Designing a helical minibinder against a jacalin-type lectin domain

The target is a jacalin-type lectin domain-containing protein from Didymodactylos carnosus.

Target sequence: MLFVVIPCTGWVVTKGLAYGDGVGGSPFDDSTDVGDSCPIYPSMISFAADHLCVASLNTTYKSVHKNSTQLRYDFSQALEDVETLTLDTDEWVIKVNGITGGFINALQFHTNKGRQTRLVGVSSGTSWSEGGGGAKVLSYFNGRYGDEINQIQLNFVPADPGKYISLLATI

Starting binder, 79 residues: SERKRAIRREMQAVQDDFNADAQEFIETREALLEAADETEDDGQREEIERVIRRLEERFMRGKAETREEQRELYNELQQ

Structure prediction before any mutation:
């Protein structure tokens, strides 16, 4: 049986707010680093905090074209309390909670299957929440990184990934 | 112990102070960026941009100092 891979078209990224400072660290954009023409989705998120802030964020992505790409953002000290969310094939992150001050103080992820991570990090600061209210799922992160995660921005796509997969399956 | 509780209280106070400083910095920088964008005079825009760079440098020094203070307090907490 011969399969033809068809590029995705017509999908739109909805960007959340940028949290953290816009000055420290170096910019990153996981969509650019993965470089896929179709939507990407986390397949695994590993993250950790030190005594001050979230300082490690390691995301593996999937799409119809690529198996995975692992991205990692660390600071200079070893981290012991790593929280790992490994997503099933039919599972997506639908909501992200965070706490922000002069750093990204804490993060927590929720999935469409009712799973959630711990709120990892420090509880002081301004709480925020994105997602959870519609037909969108988390696609990728962008922001800034250095000795810690300096800035994070969430990117969402429509929750109908079968639209792209159905085209592949009918050939 | 009372010593460890005092250190934790100090660490919380340091974090709270920096959170407030960071919020003030973000708001001030945003206002200056808008002013630079709205200005038609190139000389005035350049002066606003110089102020922004000095503000950013001061903020980054304060962030580094906060990280060092927290590291020292954390080390004391572990003793």
């Amino acid at each position: 049986m011969l399969f033809v891979v068809i590029p995705c078209t017509g999908w739109v990224v909805t960007k959340g707010l940028a949290y953290g400072d816009g000055v420290g660290g170096s910019p990153f954009d996981d969509s650019t680093d993965v470089g896929d023409s179709c939507p990407i989705y986390p397949s695994m998120i590993s993250f950790a905090a030190d005594h001050l802030c979230v300082a490690s964020l390691n995301t593996t992505y999937k799409s119809v074209h690529k198996n995975s790409t692992q991205l990692r953002y660390d600071f200079s000290q070893a981290l012991e309390d790593v929280e790992t969310l490994t997503l099933d094939t039919d599972e997506w992150v639908i909501k992200v909670n965070g706490i922000t001050g002069g750093f990204i103080n804490a993060l927590q992820f929720h999935t469409n299957k009712g799973r959630q991570t711990r709120l990892v990090g420090v509880s002081s600061g301004t709480s925020w929440s994105e997602g959870g209210g519609g037909a969108k799922v988390l696609s990728y992160f962008n922001g800034r990184y250095g000795d810690e995660i300096n800035q994070i921005q969430l990117n969402f796509v429509p929750a109908d990934p079968g639209k792209y997969i159905s085209l592949l399956a009918t050939i | 112990s009372e010593r460890k509780r005092a250190i934790r209280r100090e660490m919380q106070a340091v974090q709270d102070d920096f959170n407030a400083d960071a919020q003030e910095f973000i708001e001030t920088r945003e206002a200056l960026l808008e002013a630079a964008d709205e200005t038609e005079d190139d000389g005035q825009r350049e002066e606003i941009e110089r102020v922004i760079r000095r503000l950013e440098e001061r903020f980054m020094r304060g962030k580094a100092e906060t990280r060092e203070e927290q590291r020292e307090l954390y080390n004391e907490l572990q003793q």

The site is mostly loops, where the target presents acidic D21 and E148, nonpolar V23, L52 and F103, polar H51 and S124, and several glycines. Two binder helices lie against it. All structures and binding effects here are computed, not measured. Each round mutates the current lead, the best binder so far, and is judged against it.

Round 1. F59L/K63R/Q70N changes helix 2. F59 rests on target D21, and Q70 grazes target H51 and L52. K63 forms salt bridges with target D21 and E148, hydrogen-bonds to the G102 backbone and touches F103. The variant is predicted to weaken binding and has no reliable pose. Arginine keeps the charge, but its broader tip may fit lysine's niche poorly.

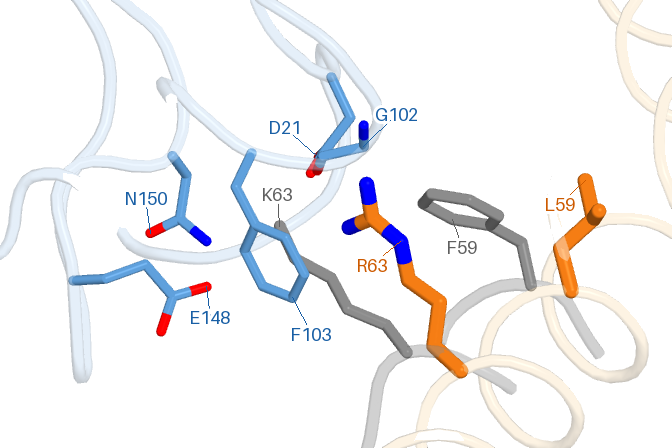
K63R and F59L on the earlier pose, near target D21, G102, F103 and E148, with old side chains gray, new ones orange and target residues blue. Here and below, any dashes link polar atoms that lie close in one sampled model; the text counts only contacts that most of the models share.

Round 2. In Q15E/D16I/M60Q, Q15 brushes target L52, F103, N105 and S124, D16 hydrogen-bonds to target S124, and M60 lies on target V23 and G24. Predicted binding weakens, with no dependable placement. Isoleucine cannot make aspartate's hydrogen bond, and glutamate may be unwelcome beside nonpolar residues.

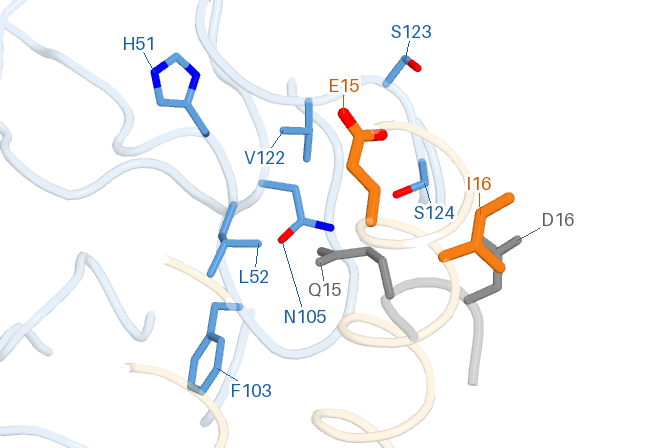
Q15E and D16I near target L52, F103, N105 and S124.

Round 3. Next comes F25M/R67W/Y74Q. F25 skims target V23, R67 pairs with target D50 and E148 while touching L52, and Y74 leans on target H51. Binding is predicted to weaken sharply, and the pose is uncertain. Losing a positive charge beside acidic residues is one plausible cause.

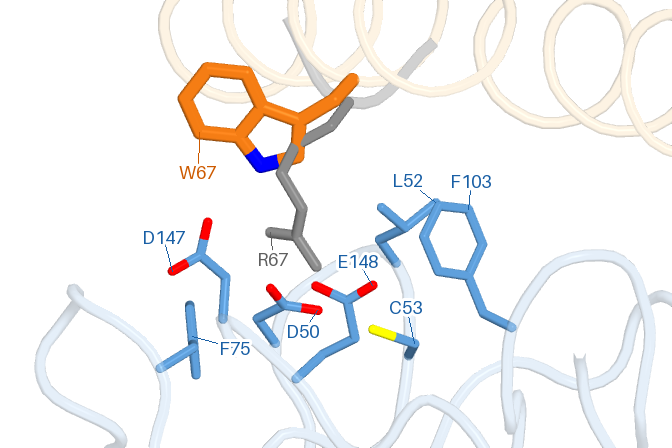
R67W on the earlier pose, near target D50, L52 and E148.

Round 4. Q12R/F18L/Q70M alters Q12, hydrogen-bonded to target S124, F18, seated on target G102 and F103, and the lightly engaged Q70. This set is predicted to strengthen binding and becomes the current lead. M70 packs against target H51 and L52, L18 keeps phenylalanine's partners, and R12 finds no steady contact. Binder Q15 gains a hydrogen bond to the target L52 backbone, while K63 loses its bridge to target E148. Methionine's flexible, nonpolar chain may explain the gain, though it is not tested alone.

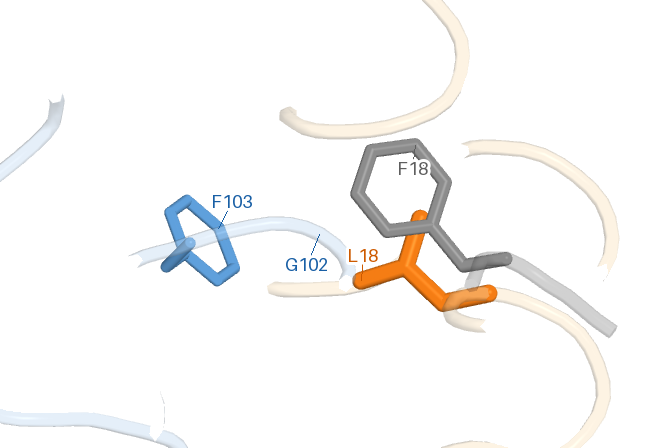
F18L beside target G102 and F103.

Round 5. L18E/E56M/Y74N replaces side chains that touch target G102 and F103, V23, and H51, respectively. The prediction is much weaker binding, without a trustworthy pose. Burying a carboxylate against the target's phenylalanine ring would probably be costly.

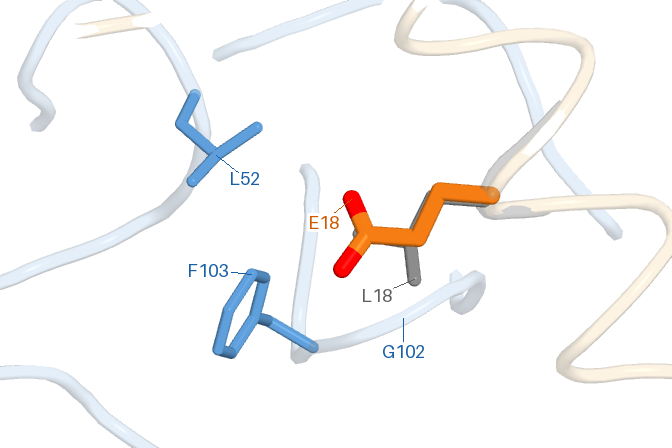
L18E on the earlier pose, near target L52, G102 and F103.

Round 6. In Q15L/L18F/F59Y, Q15 bonds to the target L52 backbone and touches V122, L18 covers target G102 and F103, and F59 meets target D21. The combination is predicted to strengthen binding greatly and is carried forward as the current lead. L15 nestles among target L52, F103, V122 and S124, F18 resumes its original contacts, and Y59 adds a hydrogen bond to target D21. Binder R12 now bonds to the target S123 backbone. Fuller nonpolar packing and a well-placed hydroxyl may both contribute.

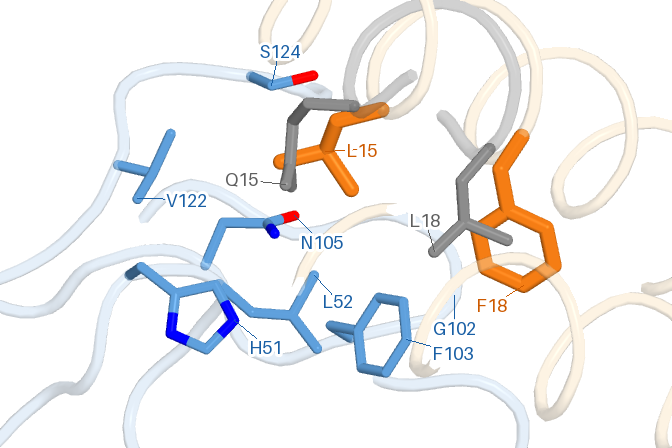
Q15L and L18F near target L52, G102, F103, V122 and S124.

Round 7. R29A/R67H/Y74W changes R29, which lies on target V23, R67, which touches target L52 and pairs with E148, and Y74, still against target H51. Predicted binding weakens markedly, and no convincing pose emerges. Histidine, shorter and mostly neutral, is unlikely to sustain the salt bridge.

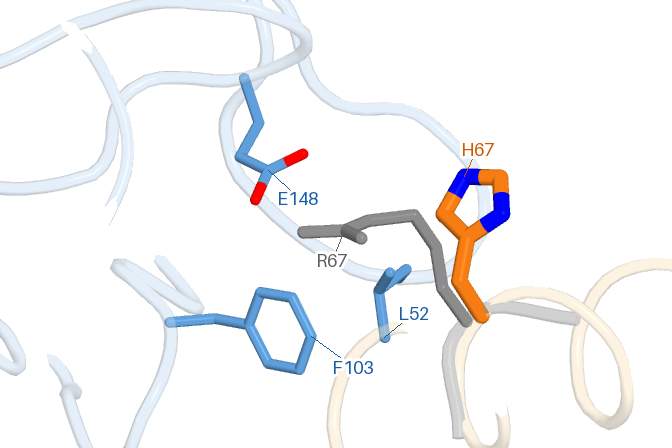
R67H on the earlier pose, near target L52, F103 and E148.

Round 8. L15S/N19S/R29F involves L15 in its nonpolar patch, R29 on target V23, and N19, which packs against target G101 and G125 and hydrogen-bonds to N105, S124 and the G102 backbone. The mutations are predicted to weaken binding substantially. All three new side chains make only glancing contact. The serines seem too short to fill the patch or maintain the hydrogen bonds.

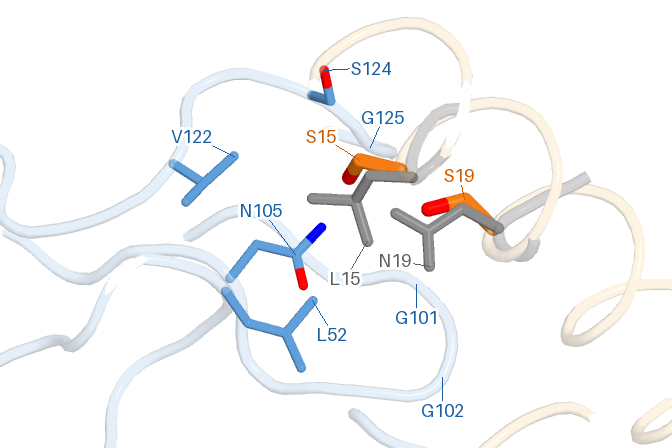
N19S and L15S near target L52, G102, N105 and S124.

Round 9. N19D/R29K/R71N revisits N19's hydrogen-bond network and R29's contact with target V23, along with R71, which grazes target H51. Weaker binding is predicted. D19 still bonds to target G102 and N105 but loses S124 and G125, K29 scarcely reaches target V23, and N71 gains a bond to target H51. Aspartate has asparagine's shape but lacks its donor group, perhaps leaving the network incomplete.

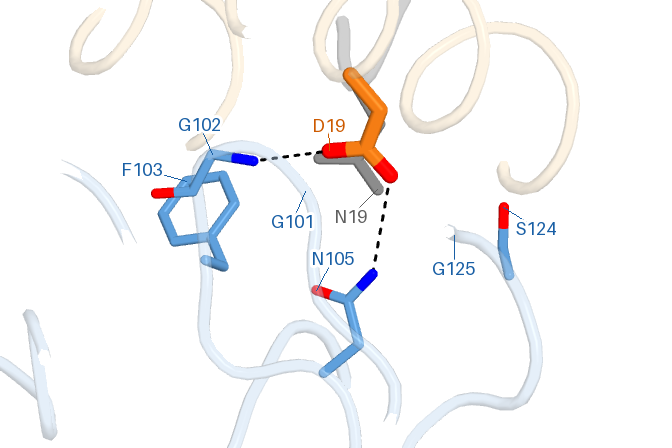
N19D near target G102, N105, S124 and G125.

Round 10. F18L/N19A/Y74H takes on F18 over target G102 and F103, the networked N19, and Y74 beside target H51. Predicted binding weakens by a wide margin. L18 and H74 keep their partners, but A19 touches only target G101, and binder L15 slips off target L52 and F103. Since the round 4 lead accommodates leucine at 18, the missing amide at 19 is the likelier cause.

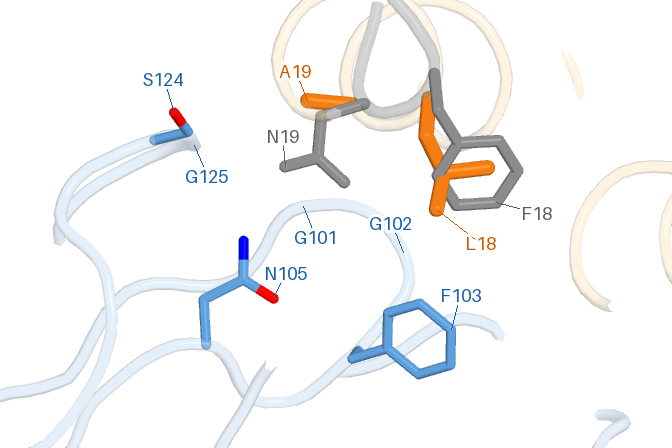
N19A and F18L near target G101, G102, F103 and N105.

Round 11. F18T/R29L/K63L replaces F18 on target G102 and F103, R29 on target V23, and K63, which in this lead bridges target D21 and E148. Binding is predicted to become far weaker, with no settled pose. Leucine cannot pair with either acid, and threonine probably covers less of the target's ring.

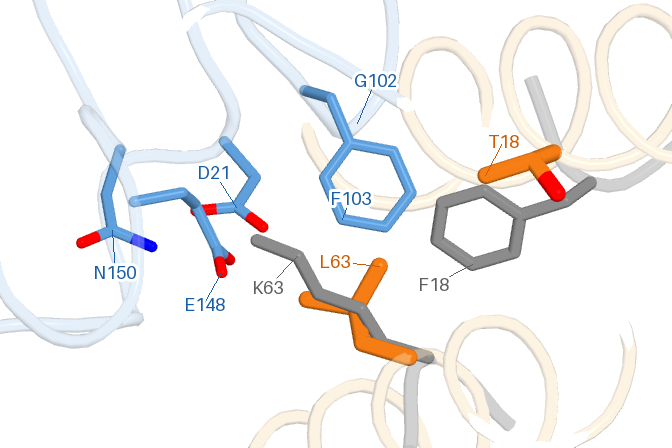
K63L and F18T on the earlier pose, near target D21, F103 and E148.

Round 12. In I26A/Y59F/M70L, I26 and Y59 both touch target D21, Y59 also through a hydrogen bond, and M70 rests on target L52. The trio is predicted to weaken binding considerably. A26 has no steady contact, F59 packs without the hydrogen bond, and L70 keeps its partner. Binder N19 also loses its bond to target N105. A looser hold on target D21 may unsettle the wider interface.

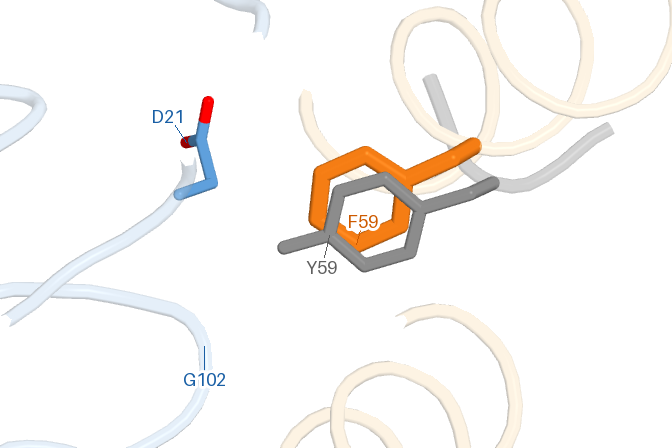
Y59F near target D21 and G102.

Round 13. K63V/M70Q/Y74T swaps the lysine between target D21 and E148 and the residues covering target L52 and H51. Predicted binding weakens steeply, and placement is unreliable. Valine offers neither lysine's reach nor its charge, though the other mutations may share responsibility.

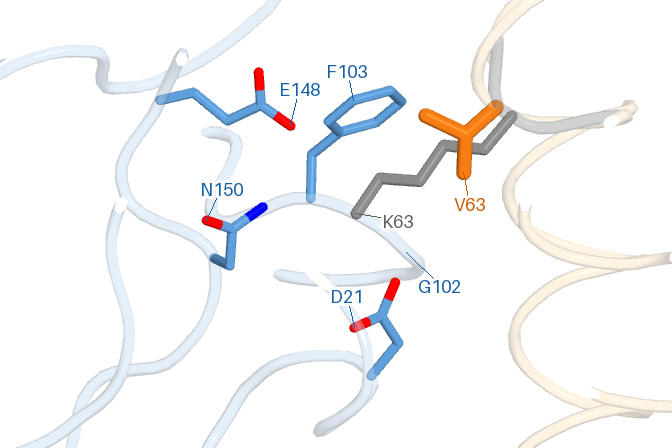
K63V on the earlier pose, near target D21, G102 and E148.

Round 14. L15Y/A22E/Y59F alters L15 among target L52, F103 and V122, A22 just beside target G101 and G102, and Y59 on target D21. Much weaker binding is predicted, with no credible pose. Tyrosine and glutamate may crowd spaces suited to smaller residues, and the hydroxyl at 59 is gone.

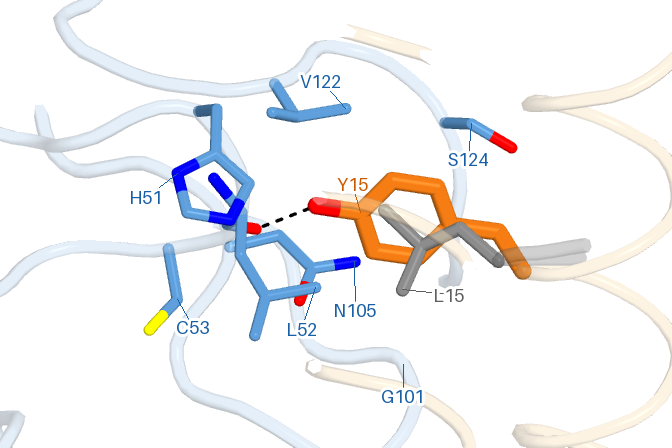
L15Y near target L52, N105, V122 and S124.

Round 15. R12Q/L15G/Y59H changes R12, which bonds to the target S123 backbone and touches S124, together with L15 in its patch and Y59 on target D21. The variant is predicted to weaken binding greatly. Q12 and G15 barely reach the target, although H59 still hydrogen-bonds to target D21. Glycine likely leaves a cavity and may destabilize the helix.

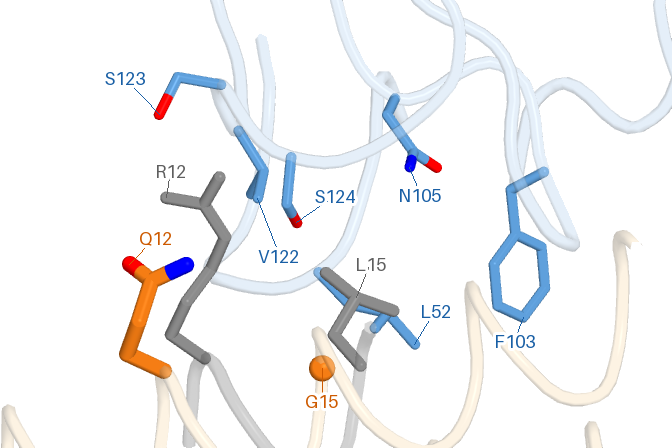
L15G and R12Q near target L52, F103, S123 and S124.

The best design comes from round 6 and differs from the start by Q12R/Q15L/F59Y/Q70M. It has a confidently modelled interface and is predicted to bind far more strongly than the starting binder.

Final sequence: SERKRAIRREMRAVLDDFNADAQEFIETREALLEAADETEDDGQREEIERVIRRLEERYMRGKAETREEMRELYNELQQ

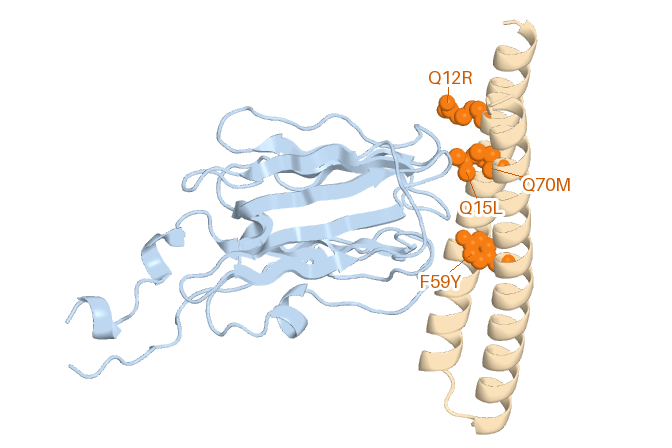
The final complex, with the target pale blue, the binder pale orange and side chains that differ from the start as orange spheres.

What does this target want? Because mutations come in groups, each preference is an inference. On helix 1, the predictions favor a medium-sized nonpolar residue at 15 among target L52, F103 and V122, phenylalanine or perhaps leucine at 18 over target G102 and F103, and asparagine at 19 to hydrogen-bond with target G102, N105 and S124. R12 and D16 add bonds to target S123 and S124.

On helix 2, they favor tyrosine at 59 for target D21, lysine at 63 and arginine at 67 for the target's acidic residues, methionine at 70 on target L52, and tyrosine at 74 on target H51. They argue against removing those positive charges, placing acids at 15, 18 or 19, shrinking 15 or 19, and putting a bulky ring at 15.